A helical minibinder against a bacterial deaminase

The target is a bacterial CMP/dCMP-type deaminase domain-containing protein: MTKEKKYARPTWDDYFMAVAKIVGTRSSCDRLRAGAVLVKDKRIISTGYNGAPSGLESCDEVGHLMEEGHCVRTIHGEHNAILQAAIISGASTQGTTMYSKYNPCIHCSKYIVAAGVARVVFSKIYRNSKAVDYLRQAGVKVEEYKENEDWNDNIKDLFSEDIEVIKPKEGDVKMEGEID

The starting binder has 69 residues: SEEAAARRARMEDDREMLANLNGSIAETRRALTEEIGQFTRGGWEMRFPLLQLLVAMRKIVIQDLEDLQ

The two are predicted to dock like this:
């Protein structure tokens, strides 16, 4: 008899990296849709995505503002995550882990160091890795996230099934249960 | 035994992750509900897939805990 498929559980890094990738989907610049998540004691304290500051028009609305091959209209997700910790959560960034889809640029790396971020986990190299060296020289632990193929397969299978969400019939979206 | 200690540690980690997921789901659902009447283009697009991801993770963690009991 065929056993029901067992899904490998995510590690904490799998969990937080997946959240960072989803946060990046809100990015308002098509050159780089990137998100970042700050975590302390396994709690997300802030998130950020690549986008123009509130109250200014986005790259998606008015196009890029290019200087020396880079769009300077947006604040990067890493920087926005640090700012949101200060503005929204009121929590210290000291000793946190940052999860980001792409390696930080050199400018964001300066903010990461200054904010006391202890660890950076990134999924993909974008442009170059000079900022990775900068972070390591400053004592920040920098790791490239190893894709979890079992977890990636779990996501594909689960999203190809009918997953109950908030808007279905009453009772189908109640995901607040306790362990049976 | 060493095996029993490892099982207990995994169950404790799963319980911690489940508690985290339950909190994140509740926060995400509340934020999504409050934004329906004031829905922005980006809010629904991010929070809905986030809720789907969190629910999927929760189902997996619950199954792991059931298998360990």

The site spans several segments of the target. One helix supplies Trp12, Tyr15, Val19 and Ile22, with Arg9 in the loop before it. Lys42 and Ile44 lie at the start of a strand, and other helices contribute Leu83, Ile87, Trp151, Leu158 and Phe159.

The binder consists of two helices joined by a loop. Each trial makes substitutions in the template, the best binder so far, and is compared with it. All structures and changes in binding described here come from computation, not measurement.

Trial 1 combines Asp13→Gln in the first helix with Ile60→Phe in the second, and predicted affinity decreases. One substitution removes a negative charge and the other adds an aromatic ring. Neither the starting design nor the variant can be placed reliably on the target, so no contact explains the result.

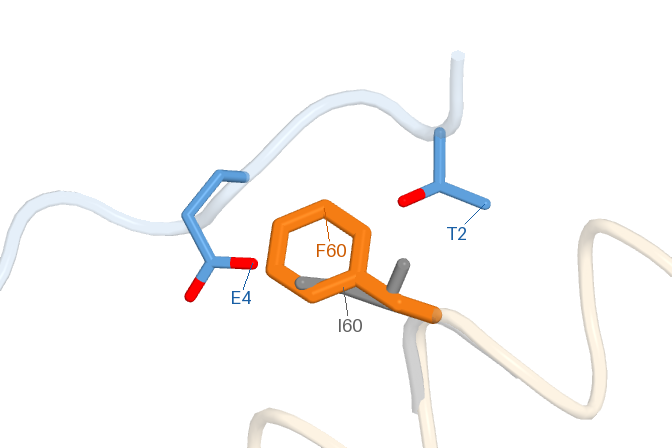
Ile60→Phe, with the old binder overlaid on the new pose, shows the old side chain in gray, the new one in orange, and target Thr2 and Glu4 in blue. The close-ups each come from a single predicted structure, whose polar contacts are dashed; only those that persist from model to model count as bonds in the text.

Trial 2, Gly43→Arg with Ile60→Val, is disfavored by the calculation. The loop trades a flexible glycine for a long, positive side chain, while position 60 shrinks by one carbon. How the binder sits remains uncertain.

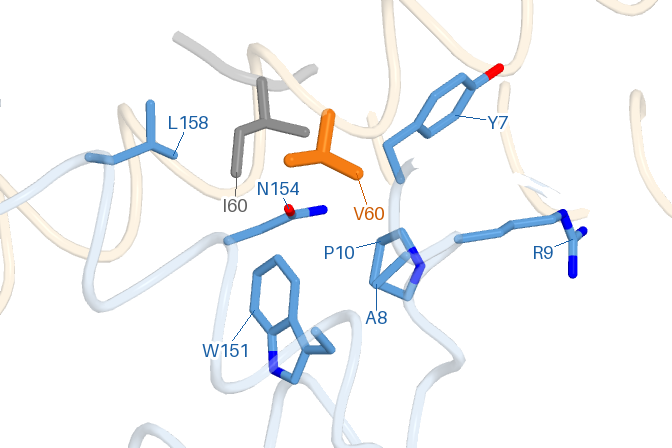
Ile60→Val is shown with target residues including Tyr7, Trp151 and Leu158.

In trial 3, Arg29→Ile and Ile60→Leu are predicted to destabilize the complex. Leucine keeps the size of isoleucine with different branching, and the first helix loses a positive charge. Either could be responsible, and there is no dependable pose to consult.

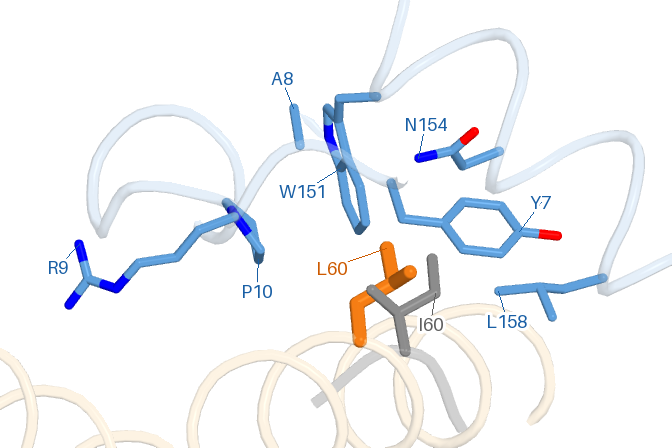
Ile60→Leu appears with target Tyr7, Pro10, Trp151 and Leu158.

Trial 4 makes Leu51→Met and Leu54→Trp, and the calculation disfavors them. Both second-helix positions stay hydrophobic, one becoming more flexible and the other much bulkier, but the binder still finds no clear resting place.

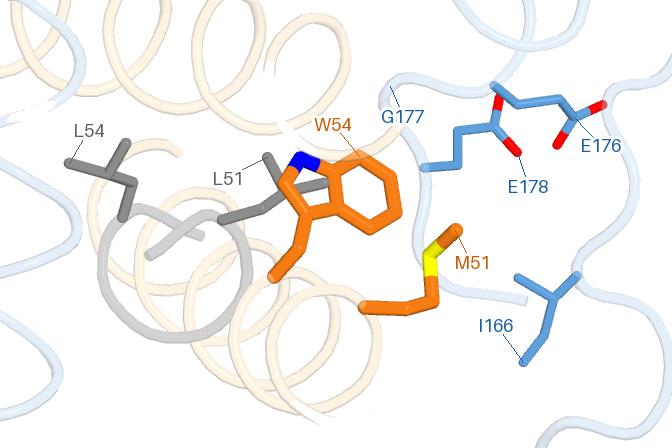
Leu54→Trp and Leu51→Met are overlaid beside target Ile166, Glu176 and Glu178.

Trial 5 introduces Met46→Lys alone, and predicted affinity decreases. A positive charge seems less suitable than methionine at this loop position, although the modelled complex is too uncertain to say why.

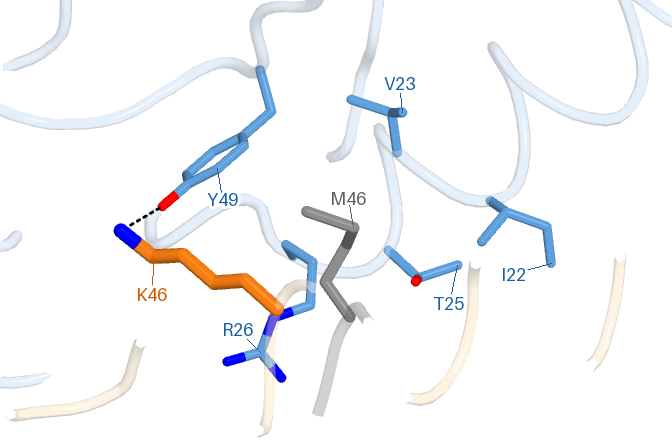
Met46→Lys is drawn with target Ile22, Arg26 and Tyr49.

Phe48→Met and Leu53→Val, in trial 6, are predicted to destabilize the complex. Both trim hydrophobic bulk from the second helix, and valine suits a helix less well than leucine. These are possible costs, with no trustworthy contacts to confirm them.

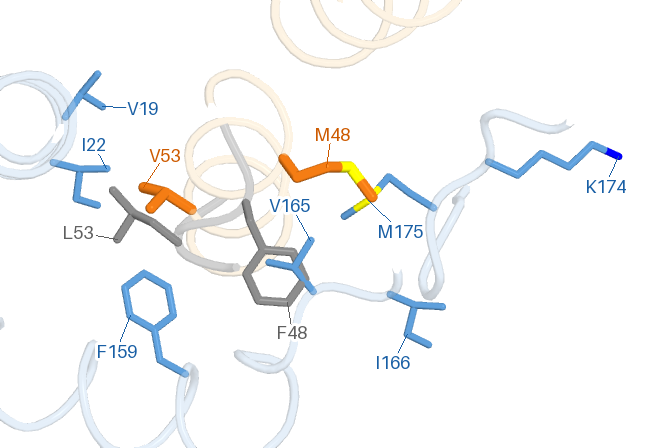
Leu53→Val and Phe48→Met appear with target residues including Val19, Ile22 and Phe159.

Trial 7 pairs Gly43→Ser with Ile60→Gln and is disfavored by the calculation. The loop loses some backbone freedom and a hydrophobic helix position turns polar. The binding arrangement stays unresolved, and so does the cause.

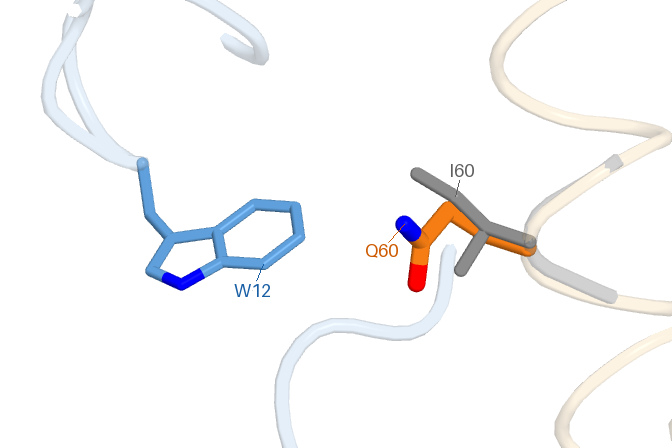
Ile60→Gln is shown in an overlay with target Trp12.

With Asp13→Leu and Leu18→Gly in trial 8, predicted affinity decreases. Glycine tends to loosen helices and may do so in the first helix here, but the binder has no settled position and the two effects cannot be separated.

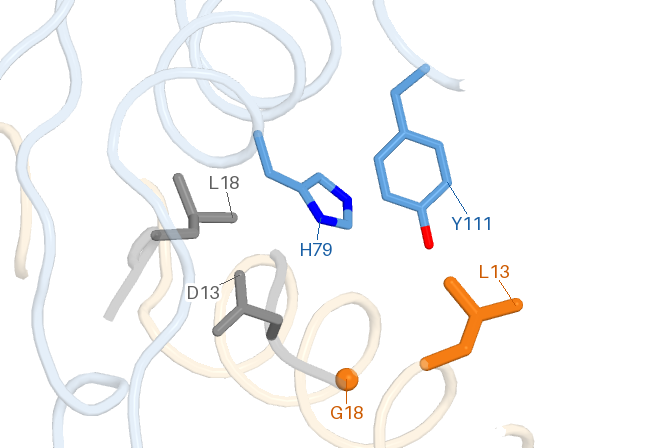
Asp13→Leu and Leu18→Gly are overlaid beside target His79 and Tyr111.

Trial 9 changes two neighbors, Asp13→Met and Asp14→Glu, and is predicted to destabilize the complex. The first helix loses one carboxylate and holds another farther out. Again, no reliable pose links that chemistry to the result. The starting design is still the template.

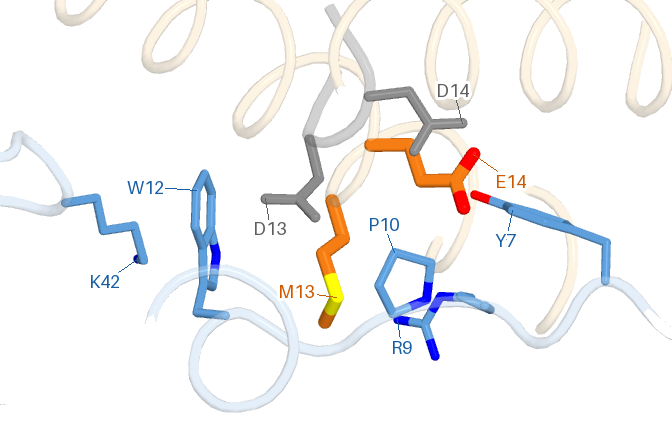
Asp13→Met and Asp14→Glu are drawn with target Arg9, Trp12 and Lys42.

Trial 10 makes Ser24→Glu in the first helix, and predicted affinity increases greatly. The binder now takes a well-defined position, with Glu24 lying against target Ile44. Isoleucine cannot pair with a charge, so the benefit may come from glutamate's longer reach and its greater preference for helices. That contact alone hardly explains so large a gain. This variant becomes the template.

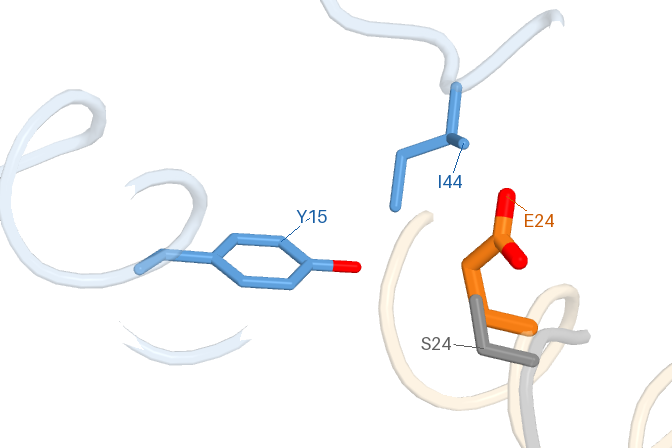
Ser24→Glu is shown with target Tyr15 and Ile44.

Trial 11, Met57→Ser, is strongly disfavored by the calculation. In the template, this second-helix methionine nestles against target Tyr15 and Trp151, its flexible, nonpolar chain well suited to aromatic rings. Serine is short and polar, and with it the binder loses its defined pose. Met57 therefore appears to be an anchor, and it stays.

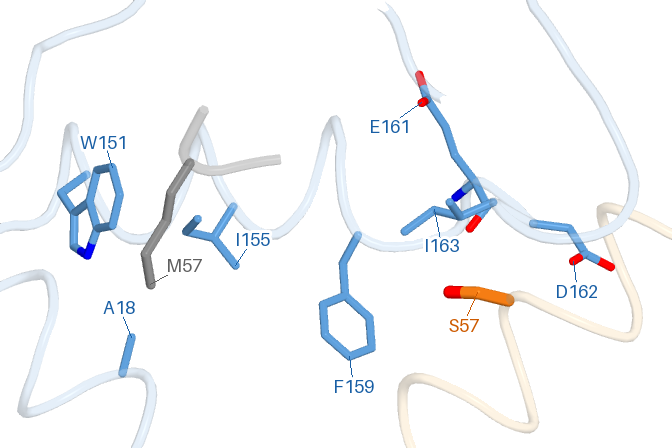
Met57→Ser is shown in an overlay with target Ala18, Trp151, Ile155 and Phe159.

In trial 12, Ile36→Pro and Gln52→Lys are predicted to stabilize the complex. Loop position 36 has no lasting contact with the target before or after. In the second helix, Gln52 rests on target Phe159, whereas lysine only grazes Phe159 and Ile163.

The binder also shifts. Its Met17 moves from target Tyr15 to Arg9, its Glu24 leaves target Ile44, and its Arg10 no longer lies close to target Arg9. Less repulsion between those arginines could help, as could a loop stiffened by proline, but neither substitution can be credited alone. Both enter the template.

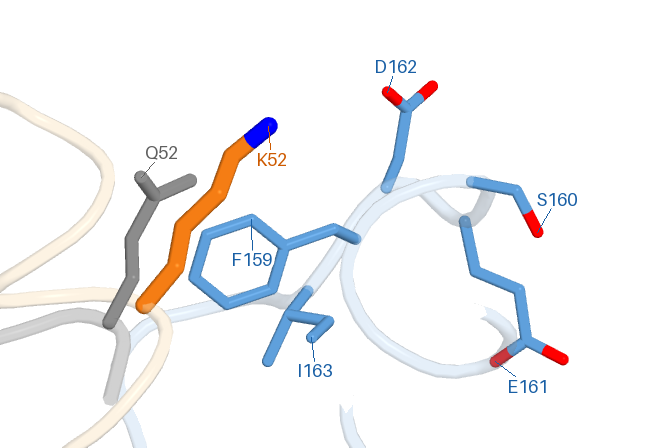
Gln52→Lys appears with the target segment from Phe159 to Ile163.

Trial 13 brings Met46→Glu in the loop and Ile62→Phe in the second helix, and the calculation favors the pair. Neither position touches the target consistently in either form, so the effect is probably indirect. As the pose adjusts, binder Glu24 returns to target Ile44, binder Lys52 hydrogen bonds to the backbone of target Phe159, and binder Val61 meets target Pro10. Both substitutions are carried forward.

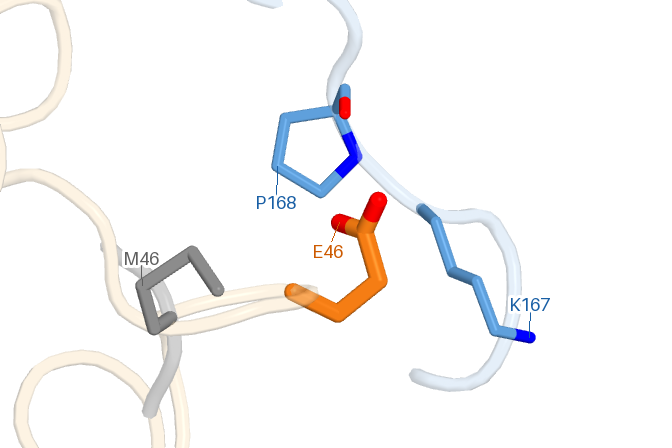
Met46→Glu is overlaid beside target Lys167 and Pro168.

Trial 14 tests Asn20→Gln in the first helix, and predicted affinity decreases. Asn20 sits against target Trp12 and Tyr15, hydrogen bonding to Tyr15 and to the backbone of target Lys42. Glutamine touches Trp12 and Lys42 but loses those bonds. It carries the same amide one carbon farther out, which apparently spoils the geometry. The shifted binder brings its Trp44 onto target Pro168 and Val173, and its Glu46 onto target Arg26, without making up the loss.

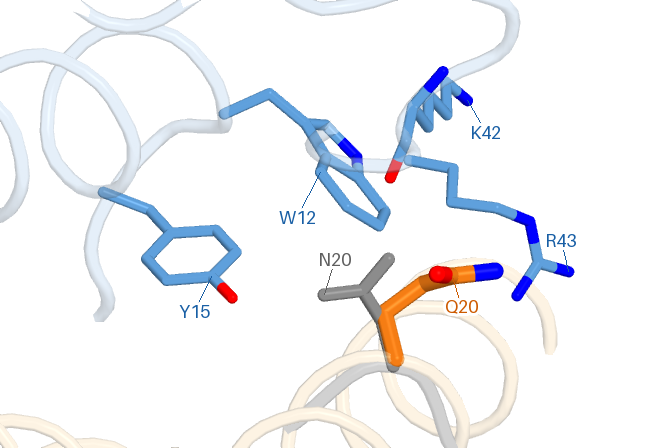
Asn20→Gln is drawn with target Trp12, Tyr15, Lys42 and Arg43.

Trial 15 combines Asn20→Gln with Gly43→Asn and is predicted to destabilize the complex. The pose moves, and Gln20 again lies against target Trp12 and Lys42 without asparagine's hydrogen bonds. Loop position 43 offers no persistent contact in return.

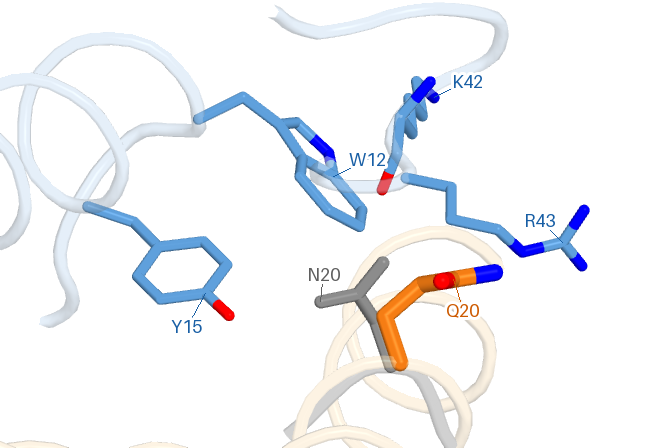
Asn20→Gln in this variant appears with target Trp12, Tyr15, Lys42 and Arg43.

In trial 16, Asn20→Gln comes with Asp64→Glu, and predicted affinity decreases sharply. Gln20 touches target Trp12, Lys42 and Arg43, still without the hydrogen bonds. Position 64, late in the second helix, stays against target Arg9, but binder Leu50 parts from target Val19 and binder Val61 from target Pro10. The drop is larger than with Gln20 alone, suggesting that the longer acid adds a cost in this setting, perhaps by unsettling the second helix.

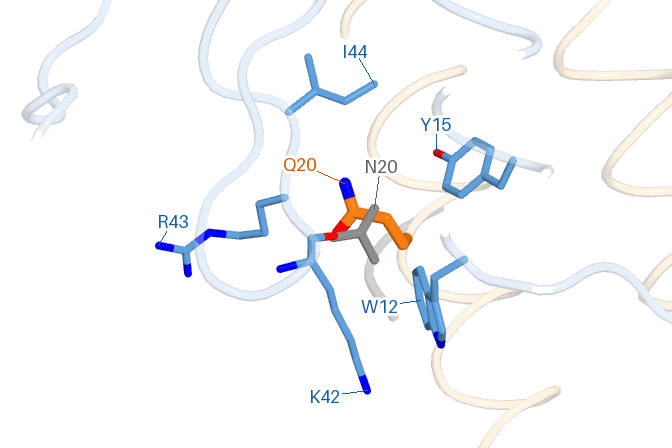
Asn20→Gln is shown with target Trp12, Tyr15, Lys42, Arg43 and Ile44.

Trial 17, Ala6→Glu, leaves predicted affinity essentially unchanged. Neither side chain engages the target from this spot early in the first helix, which probably explains why the added charge matters so little. The template keeps alanine.

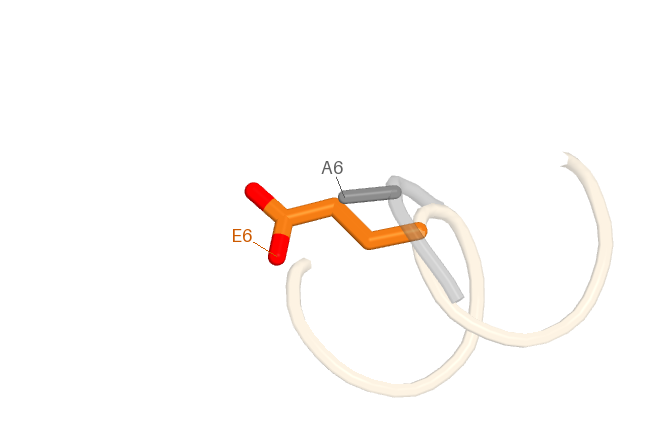
Ala6→Glu is shown with no target residue near enough to draw.

The best design overall comes from trial 13. It carries Ser24→Glu, Ile36→Pro, Met46→Glu, Gln52→Lys and Ile62→Phe, has a confidently modelled interface, and is strongly favored by the calculation over the start.

Its sequence is: SEEAAARRARMEDDREMLANLNGEIAETRRALTEEPGQFTRGGWEERFPLLKLLVAMRKIVFQDLEDLQ

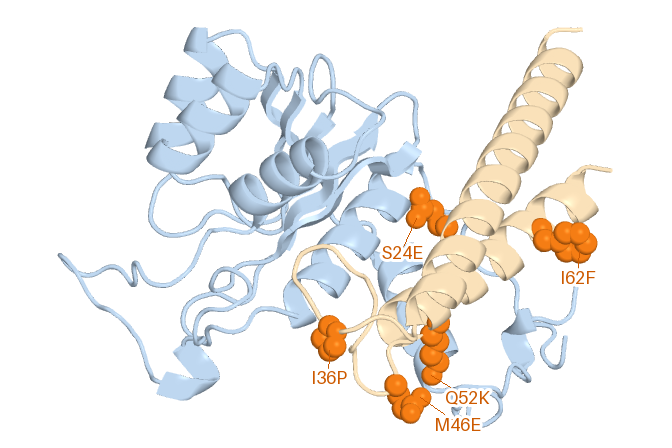
The whole final complex has the target in pale blue, the binder in pale orange, and the side chains that differ from the start as orange spheres.

The predictions favor a first helix that combines polar bonds with close packing. Acids at binder positions 13, 14 and 16 form salt bridges with the basic patch of target Arg9 and Lys42. Binder Met17 and Leu21 cover target Tyr15, and binder Glu24 reaches target Ile44. Position 20 favors asparagine, whose short amide hydrogen bonds to target Tyr15 and the Lys42 backbone. In the loop, binder Gln38 bonds to the backbone of target Tyr49, while binder Phe39 lies against target Leu83, Gln84 and Ile87, though neither is tested by substitution.

On the second helix, the predictions favor a hydrophobic face. Binder Leu53 fits among target Ala18, Val19, Ile22, Ile155 and Phe159, binder Met57 against target Tyr15 and Trp151, and binder Ile60 against target Tyr7, Trp151 and Leu158. Beside them, binder Lys52 adds a hydrogen bond to the target backbone.

The clearest things to avoid for predicted affinity are a small polar residue in place of Met57 and a longer amide in place of Asn20. Every variant that replaces binder Asp13 or Ile60 is also disfavored, but always alongside a second substitution and without a reliable pose, so the case for keeping an acid at 13 and isoleucine at 60 is more tentative.